Shaping a minibinder for pyridoxamine 5'-phosphate oxidase

How does a small protein hold on to a surface where positive charges sit beside patches of hydrocarbon? That is the problem at this site on pyridoxamine 5'-phosphate oxidase from Alphaproteobacteria. Every structure and binding effect described here is computed rather than measured.

The target sequence: MPVCKNITEFTNLQNFLDHGWSGIIRGVADAKSPARHPTLATVSETNAPEIRTVVLRKANQKNSTIQIHTDKTSKKVRDLSINSNGALHIWLPKSRLQIRLNIIAKIQTGSDVKDLWDRVPERSRISYGTVPAPGTPIETPLAYQQPSNSERFAVLKCQVIKIELLHLGLHHIRAQFSASSDWKGTWLAP

The starting 64-residue minibinder: GLSVSNPEALEILLYIMEKMMWTESEIEELFQAFKKDYPDIEDDADIAKLLYKNVFEGDDDFDF

Modelled complex:
Amino acid sequence: MPVCKNITEFTNLQNFLDHGWSGIIRGVADAKSPARHPTLATVSETNAPEIRTVVLRKANQKNSTIQIHTDKTSKKVRDLSINSNGALHIWLPKSRLQIRLNIIAKIQTGSDVKDLWDRVPERSRISYGTVPAPGTPIETPLAYQQPSNSERFAVLKCQVIKIELLHLGLHHIRAQFSASSDWKGTWLAP
Amino acid sequence: GLSVSNPEALEILLYIMEKMMWTESEIEELFQAFKKDYPDIEDDADIAKLLYKNVFEGDDDFDF
Repeated sequence: MPVCKNITEFTNLQNFLDHGWSGIIRGVADAKSPARHPTLATVSETNAPEIRTVVLRKANQKNSTIQIHTDKTSKKVRDLSINSNGALHIWLPKSRLQIRLNIIAKIQTGSDVKDLWDRVPERSRISYGTVPAPGTPIETPLAYQQPSNSERFAVLKCQVIKIELLHLGLHHIRAQFSASSDWKGTWLAP
Repeated sequence: GLSVSNPEALEILLYIMEKMMWTESEIEELFQAFKKDYPDIEDDADIAKLLYKNVFEGDDDFDF
């Protein structure tokens, strides 16, 4: 009898963590991966949860970091400037894997991001510069302009501090990993 | 450092790394993630070409 693939795949905490990171990292280059478009949660100044889709631009397991680009004047940037704690959620249906990240975000703008701005494709630059600022009430649906504006380009450098993985295979498997435990991991009831 | 020894693969990865301003660690991890997802592709140059296609020839998206 052939060995069932799911029996051995995720019974080792390090292998499970590596599998989760491989899924995250794939989103950096694969626009068809759901990991390309995670949901980012932030905390507002009134302690309310706020969520929106973001685009994963860089990821590195060695340093436990991810990177997101956005408009400096957006609500997510205002939230993170007051409370740098955030969370990311990804569901990978083909892998049957839920990934949850807790992050601490640092916001970079201006000269620190100029070299990166220079490499943003011209078409994509309209994402940075909406007038009035994103989220501002407007009288009619098209009462805004989208000039490209390098002063609006913001980079969110996110330090990942905790990861939770849930695999919904033949057997449900859940684990948690944290920077404070040197990523050693702990099995959790699914 | 990059683990790949295939000269064609290395050339492609270095090009991507420079154009995207990715570090060696970032491009290495991405290469390994693609390799893991395509176990039937044995030639590292073909994995690197697939990565190139995804980075430069895929649909672009707007930031939110």

Each variant carries two replacements in the binder and is compared with the template, the best design so far. The starting design is the first template, and only a variant that outperforms the template is carried forward.

Binder Met21, in a loop, lies against target Asp115, Leu116 and Arg119, while Leu30, in the second helix, touches target Ile25 and Ala29. Does Met21 to Asp with Leu30 to Asp strengthen binding? No, predicted binding gets far weaker. No reliable bound arrangement emerges, perhaps because burying carboxylates in place of nonpolar side chains is costly.

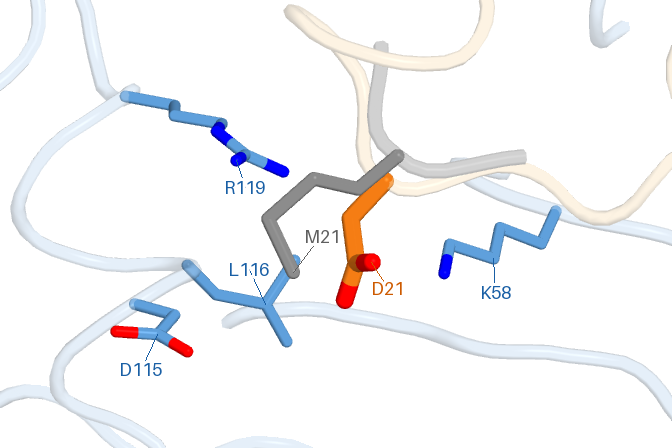
Met21 to Asp beside target Lys58, Asp115, Leu116 and Arg119, with the old side chain gray, the new one orange and target residues blue. Here and below, any dashes link polar atoms that lie close in one sampled model; the discussion ignores those that don't recur across predictions.

Binder Glu26, in the second helix, rests on target Asn60, and the terminal Phe64 sits against target His37, Thr53, Val54 and Val55. Does Glu26 to Ser with Phe64 to Gln give better affinity? No, modelled affinity is much poorer. The binder shifts, Ser26 only grazes target Ile25, and Gln64 makes backbone hydrogen bonds without the ring's packing, a plausible part of the loss.

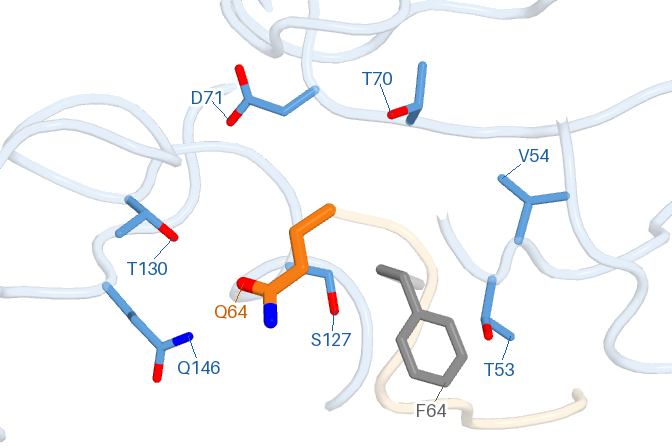
Phe64 to Gln near target Thr53, Val54 and Thr70.

Binder Ala33, in the second helix, touches target Ser22. Asp61, in the binder's tail, forms a salt bridge with target Arg36 and a hydrogen bond with target His37. Has binding improved with Ala33 to Arg and Asp61 to Phe? No, it declines sharply in the prediction. There is no dependable complex to inspect, but adding positive charge and removing negative charge probably suits this arginine-rich site poorly.

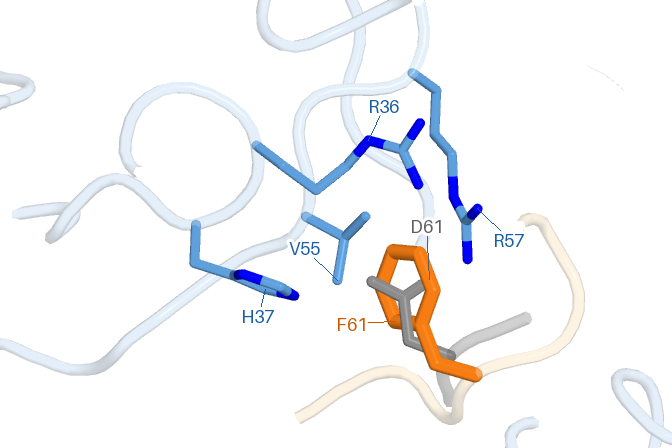
Asp61 to Phe with target Arg36, His37, Val55 and Arg57.

Binder Met20, in the first helix, just brushes target Lys58, while Asp61 pairs with target Arg36. If we introduce Met20 to Asp and Asp61 to Ala, does binding go down? Yes, computed binding drops steeply. Asp20 makes a backbone hydrogen bond to target Lys58, and Ala61 meets target Arg123 and Ser124. Binder Asp60 takes over target Arg36 and His37, so the contacts do not readily explain the drop.

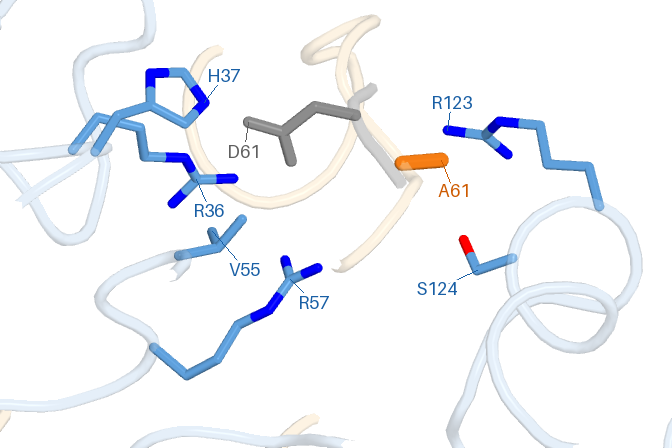
Asp61 to Ala among target Arg36, His37, Arg123 and Ser124.

Would Met21 to Arg, against target Asp115, Leu116 and Arg119, with Ala33 to Thr, against target Ser22, beat the template? Probably not; they are predicted to be about even. Arg21 gains a salt bridge to target Asp115 but leaves Leu116 and approaches the like charge of Arg119. Binder Thr33 adds contact with target Arg26. Gains and losses may cancel.

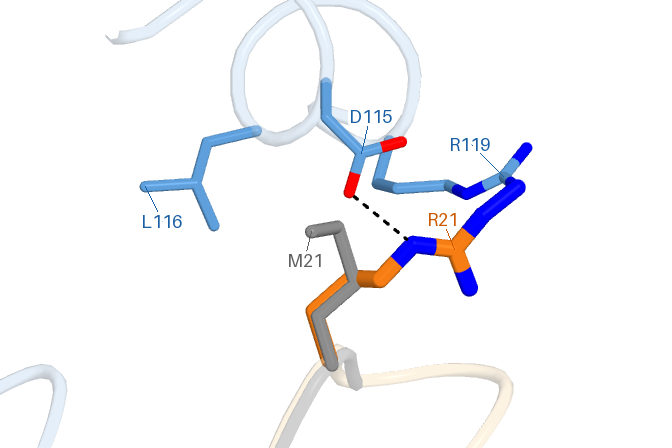
Met21 to Arg beside target Asp115, Leu116 and Arg119.

Binder Glu29, in the second helix, hydrogen-bonds to target Asn60 and the backbone of Gln61 and Lys62. The tail's Phe62 touches target Ile126. Does Glu29 to Ser with Phe62 to Asn strengthen binding? No, predicted binding weakens. Ser29 keeps only target Ile25, apparently too short for the polar network, while Asn62 trades packing for a hydrogen bond to target Ser127.

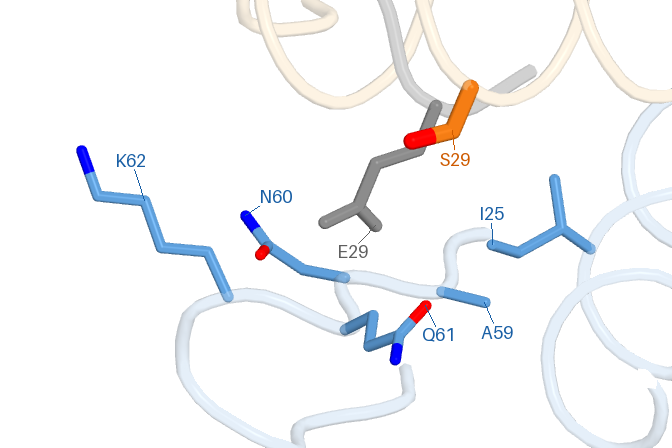
Glu29 to Ser with target Ile25, Asn60, Gln61 and Lys62.

Next to Met21 and its contact with target Leu116, binder Trp22 leans on target Val28 and Lys58. Does Met21 to Asn with Trp22 to Tyr give better affinity? No, expected affinity is far poorer. The binder's placement becomes uncertain, suggesting that this loop needs the surface of its larger side chains.

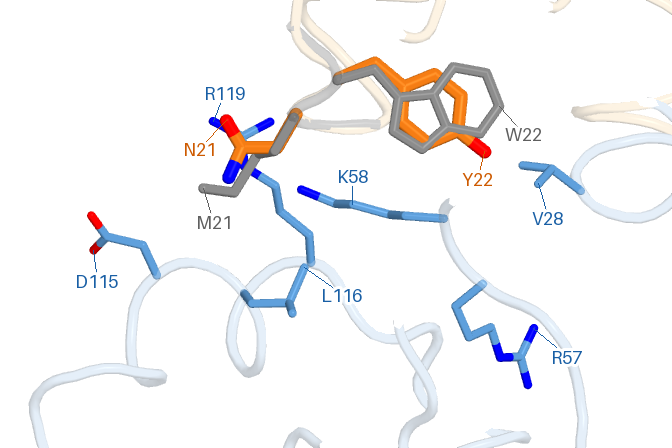
Met21 to Asn and Trp22 to Tyr, laid onto the template's pose, near target Val28, Lys58, Leu116 and Arg119.

Binder Glu29 reaches target Asn60 through Lys62, and Phe64 covers the patch around target Val55. Has binding improved with Glu29 to Asp and Phe64 to Met? No, modelled binding has declined. Asp29 keeps the charge but loses the hydrogen bonds, and Met64 packs only against target Thr53. Reach and shape both seem to matter.

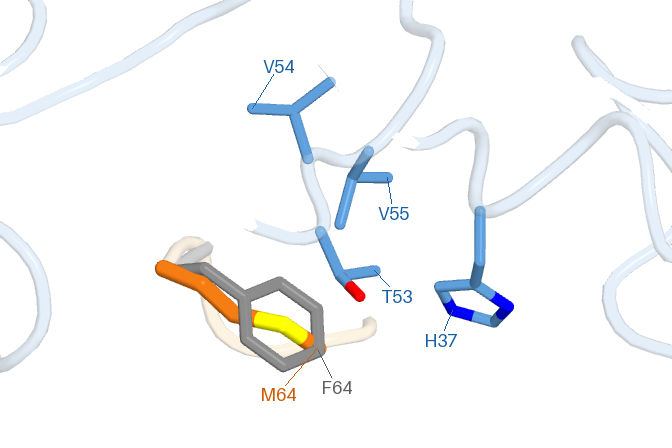
Phe64 to Met with target His37, Thr53, Val54 and Val55.

Binder Glu26 meets target Asn60, and Leu30 covers target Ile25 and Ala29. With Glu26 to Lys and Leu30 to Ile, does binding go down? Yes, predicted binding falls greatly. The binder moves, Lys26 hydrogen-bonds to target Ser22, and Ile30 retains only target Ala29. Either charge reversal or altered branching could unsettle the helix's fit.

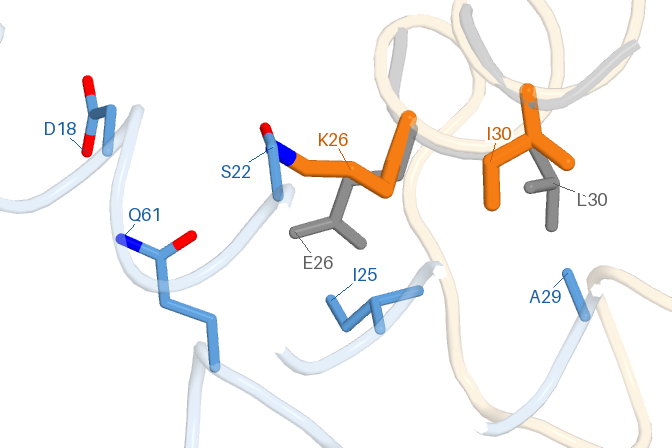
Glu26 to Lys and Leu30 to Ile near target Ser22, Ile25 and Ala29, with the old binder laid onto the new pose.

Would Met21 to Asp, beside target Asp115 and Leu116, with Leu30 to Thr, over target Ile25 and Ala29, beat the template? Probably not; it is computed to fall far short. Asp21 loses target Asp115 and Leu116, and Thr30 loses target Ile25. Reduced packing is a likely cause, possibly with repulsion between the aspartates.

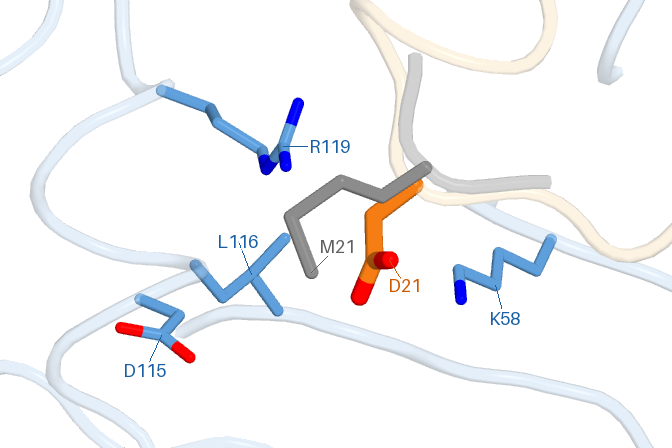
Met21 to Asp with target Lys58, Asp115, Leu116 and Arg119.

Binder Asp37 and Tyr38 hold target Arg26 by a salt bridge and a hydrogen bond, respectively. Does Asp37 to Arg with Tyr38 to Phe strengthen binding? No, predicted binding gets much weaker. No trustworthy complex results, plausibly because the target arginine loses a hydroxyl partner and now faces another positive charge.

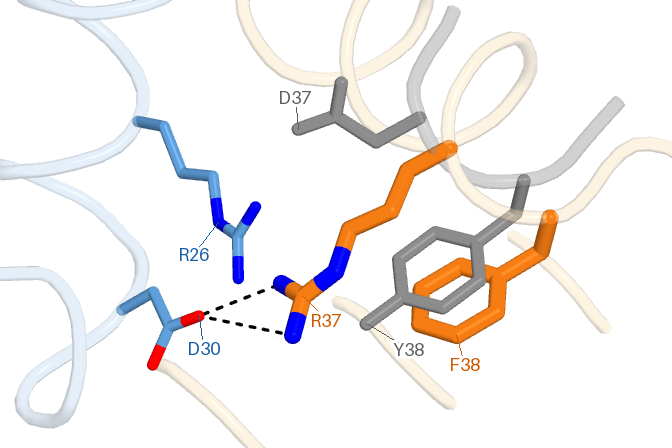
Asp37 to Arg and Tyr38 to Phe near target Arg26 and Asp30.

Binder Ala33 touches target Ser22, and Phe62 rests on target Ile126. Does Ala33 to Val with Phe62 to Ile give better affinity? Yes, modelled affinity is better, and this variant becomes the template. Val33 spans target Ser22, Ile25 and Arg26, while Ile62 preserves the nonpolar contact with target Ile126. Fuller packing may explain the gain, though neither replacement is tested alone.

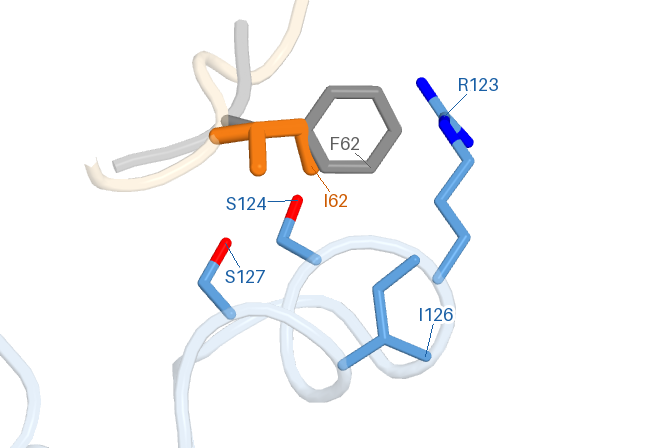
Phe62 to Ile beside target Ser124, Ile126 and Ser127.

Binder Met20 grazes target Lys58 and Leu116, while the tail's Asp59 has no lasting partner. Has binding improved with Met20 to Phe and Asp59 to Phe? Yes, predicted binding has improved, and both join the template. Phe20 remains peripheral, but Phe59 settles on target Pro121, and binder Val55, Gly58 and Asp60 gain backbone hydrogen bonds. Aromatic rings pack well against proline, which may steady the tail, although Phe20 could also contribute.

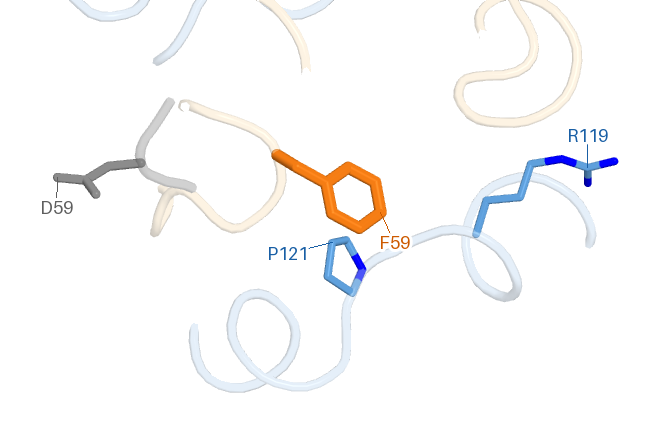
Asp59 to Phe near target Arg119 and Pro121, with the old binder laid onto the new pose.

Binder Asn54, in the third helix, skims target Arg26, Ala29 and Asp30, and Phe64 still covers target His37 and Thr53 through Val55. If we introduce Asn54 to Asp and Phe64 to Leu, does binding go down? Yes, computed binding drops sharply. Asp54 forms a salt bridge with target Arg26 but sits near target Asp30, and Leu64 loses target His37 and Val54. Repulsion and lost packing probably outweigh the new bridge.

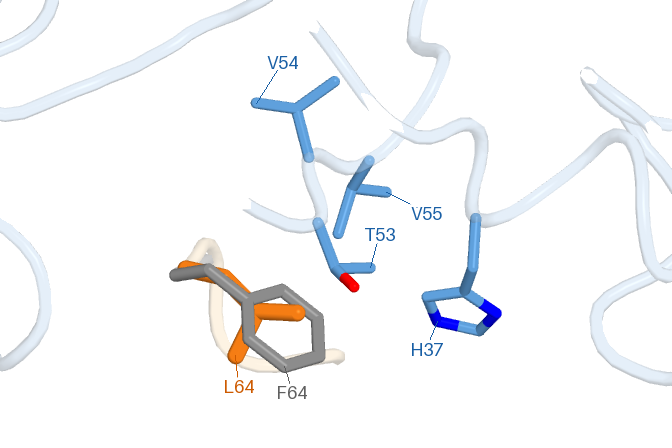
Phe64 to Leu with target His37, Thr53, Val54 and Val55.

Binder Phe20 lightly touches target Lys58 and Leu116, and Glu29 bonds to target Asn60 through Lys62. Would Phe20 to His with Glu29 to Asp beat the template? Probably not; it is expected to fall short. His20 only brushes target Lys58, and Asp29 again loses the hydrogen bonds, suggesting that glutamate's extra carbon provides necessary reach.

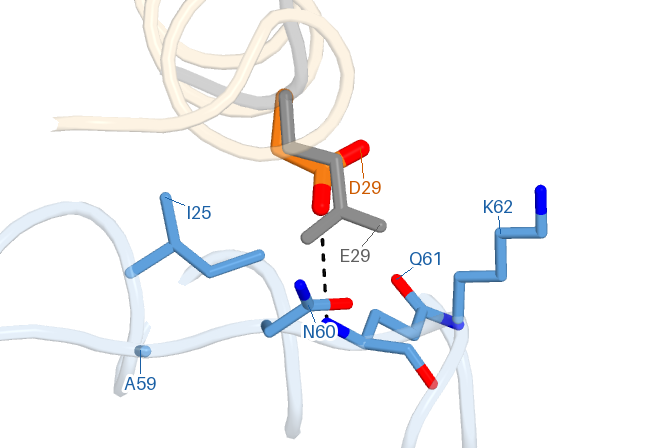
Glu29 to Asp with target Ile25, Asn60, Gln61 and Lys62.

Binder Tyr38 holds target Arg26, and Phe64 lies on the patch around target Val55. Does Tyr38 to Gln with Phe64 to Gln strengthen binding? No, predicted binding gets weaker. Gln38 finds no stable partner, and Gln64 keeps only a backbone hydrogen bond to target Lys76. Flexible amides appear to be poor substitutes for these rings.

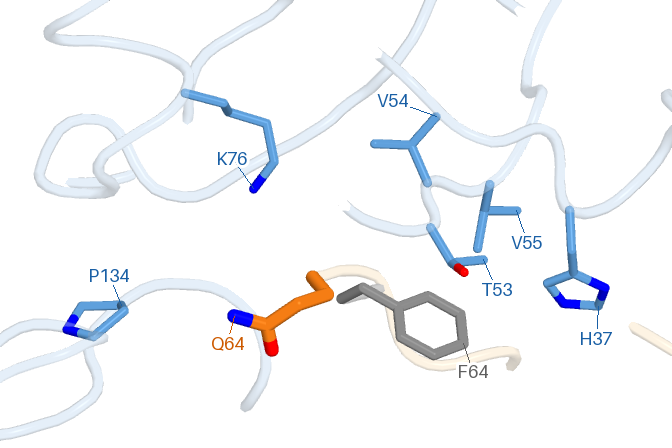
Phe64 to Gln near target His37, Val55 and Lys76.

Binder Glu18, in the first helix, forms a salt bridge with target Arg119, as the tail's Asp60 does with target Arg123. Does Glu18 to Asp with Asp60 to Met give better affinity? No, modelled affinity is poorer. Both keep their backbone hydrogen bonds, and Met60 still rests on target Pro121 and Arg123, so the two lost salt bridges are the likely cost.

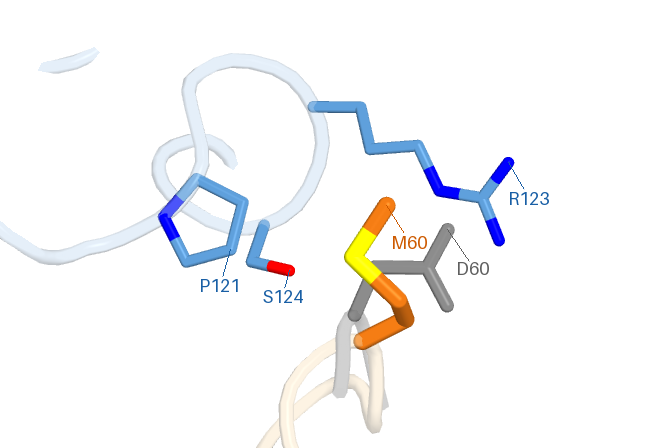
Asp60 to Met beside target Pro121, Arg123 and Ser124.

Binder Val55, in the third helix, touches target Ala29 and shares a backbone hydrogen bond with it, while Phe59 covers target Pro121. Has binding improved with Val55 to His and Phe59 to Leu? No, predicted binding has declined steeply. His55 still bonds to target Ala29, but Leu59 hardly reaches target Pro121, and binder Phe34 and Tyr38 lose their packing with target Arg26. The bulkier histidine may disturb its neighbours as the tail loosens.

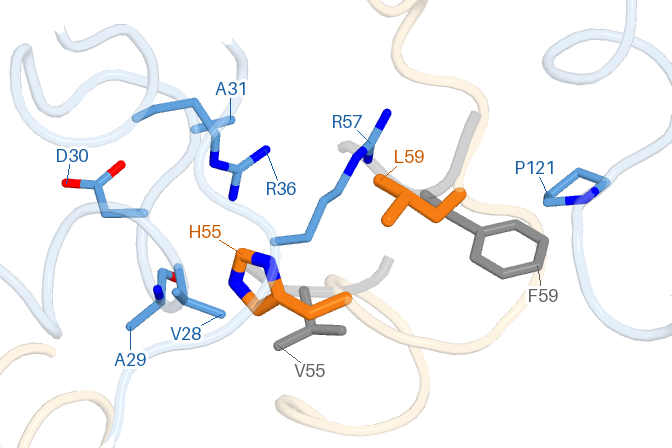
Val55 to His and Phe59 to Leu near target Ala29, Arg36 and Pro121.

The best design overall carries Met20 to Phe, Ala33 to Val, Asp59 to Phe and Phe62 to Ile. It is predicted to bind far better than the start, with a confidently modelled interface.

Its sequence: GLSVSNPEALEILLYIMEKFMWTESEIEELFQVFKKDYPDIEDDADIAKLLYKNVFEGFDDIDF

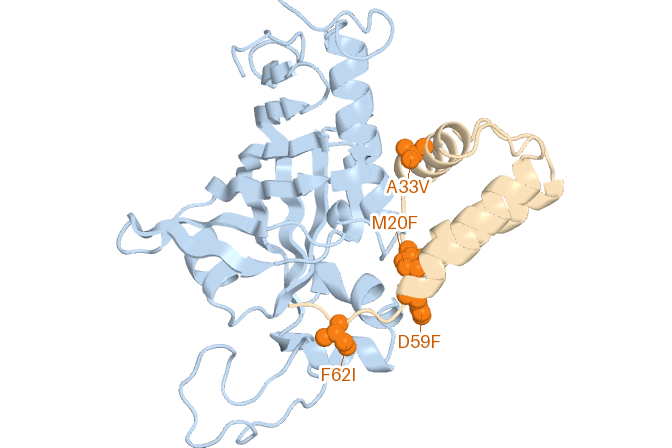
The final complex, with the target pale blue, the binder pale orange and the side chains that differ from the start as orange spheres.

What does this target want from a binder? Because the replacements come in pairs, individual roles remain inferences, but the predictions favor acids facing the target's basic residues: binder Glu18 at Arg119, Glu26 at Lys58, Asp37 at Arg26, Asp60 at Arg123, Asp61 at Arg36 and the unvaried Asp63 at Arg57. Binder position 29 does best with glutamate, long enough to reach the target backbone.

Between those charges, they favor close packing: binder Met21 and Trp22 in the loop, Leu30 and Val33 over target Ile25, Tyr38 on target Arg26 and a compact Val55 on target Ala29. In the tail, they favor Phe59 on target Pro121, Ile62 on target Ile126 and Phe64 across target His37 and Thr53 through Val55. They disfavor reversing or removing the paired charges, shortening the glutamates, putting small polar residues at binder positions 21 and 30, and giving up the rings at 38, 59 and 64.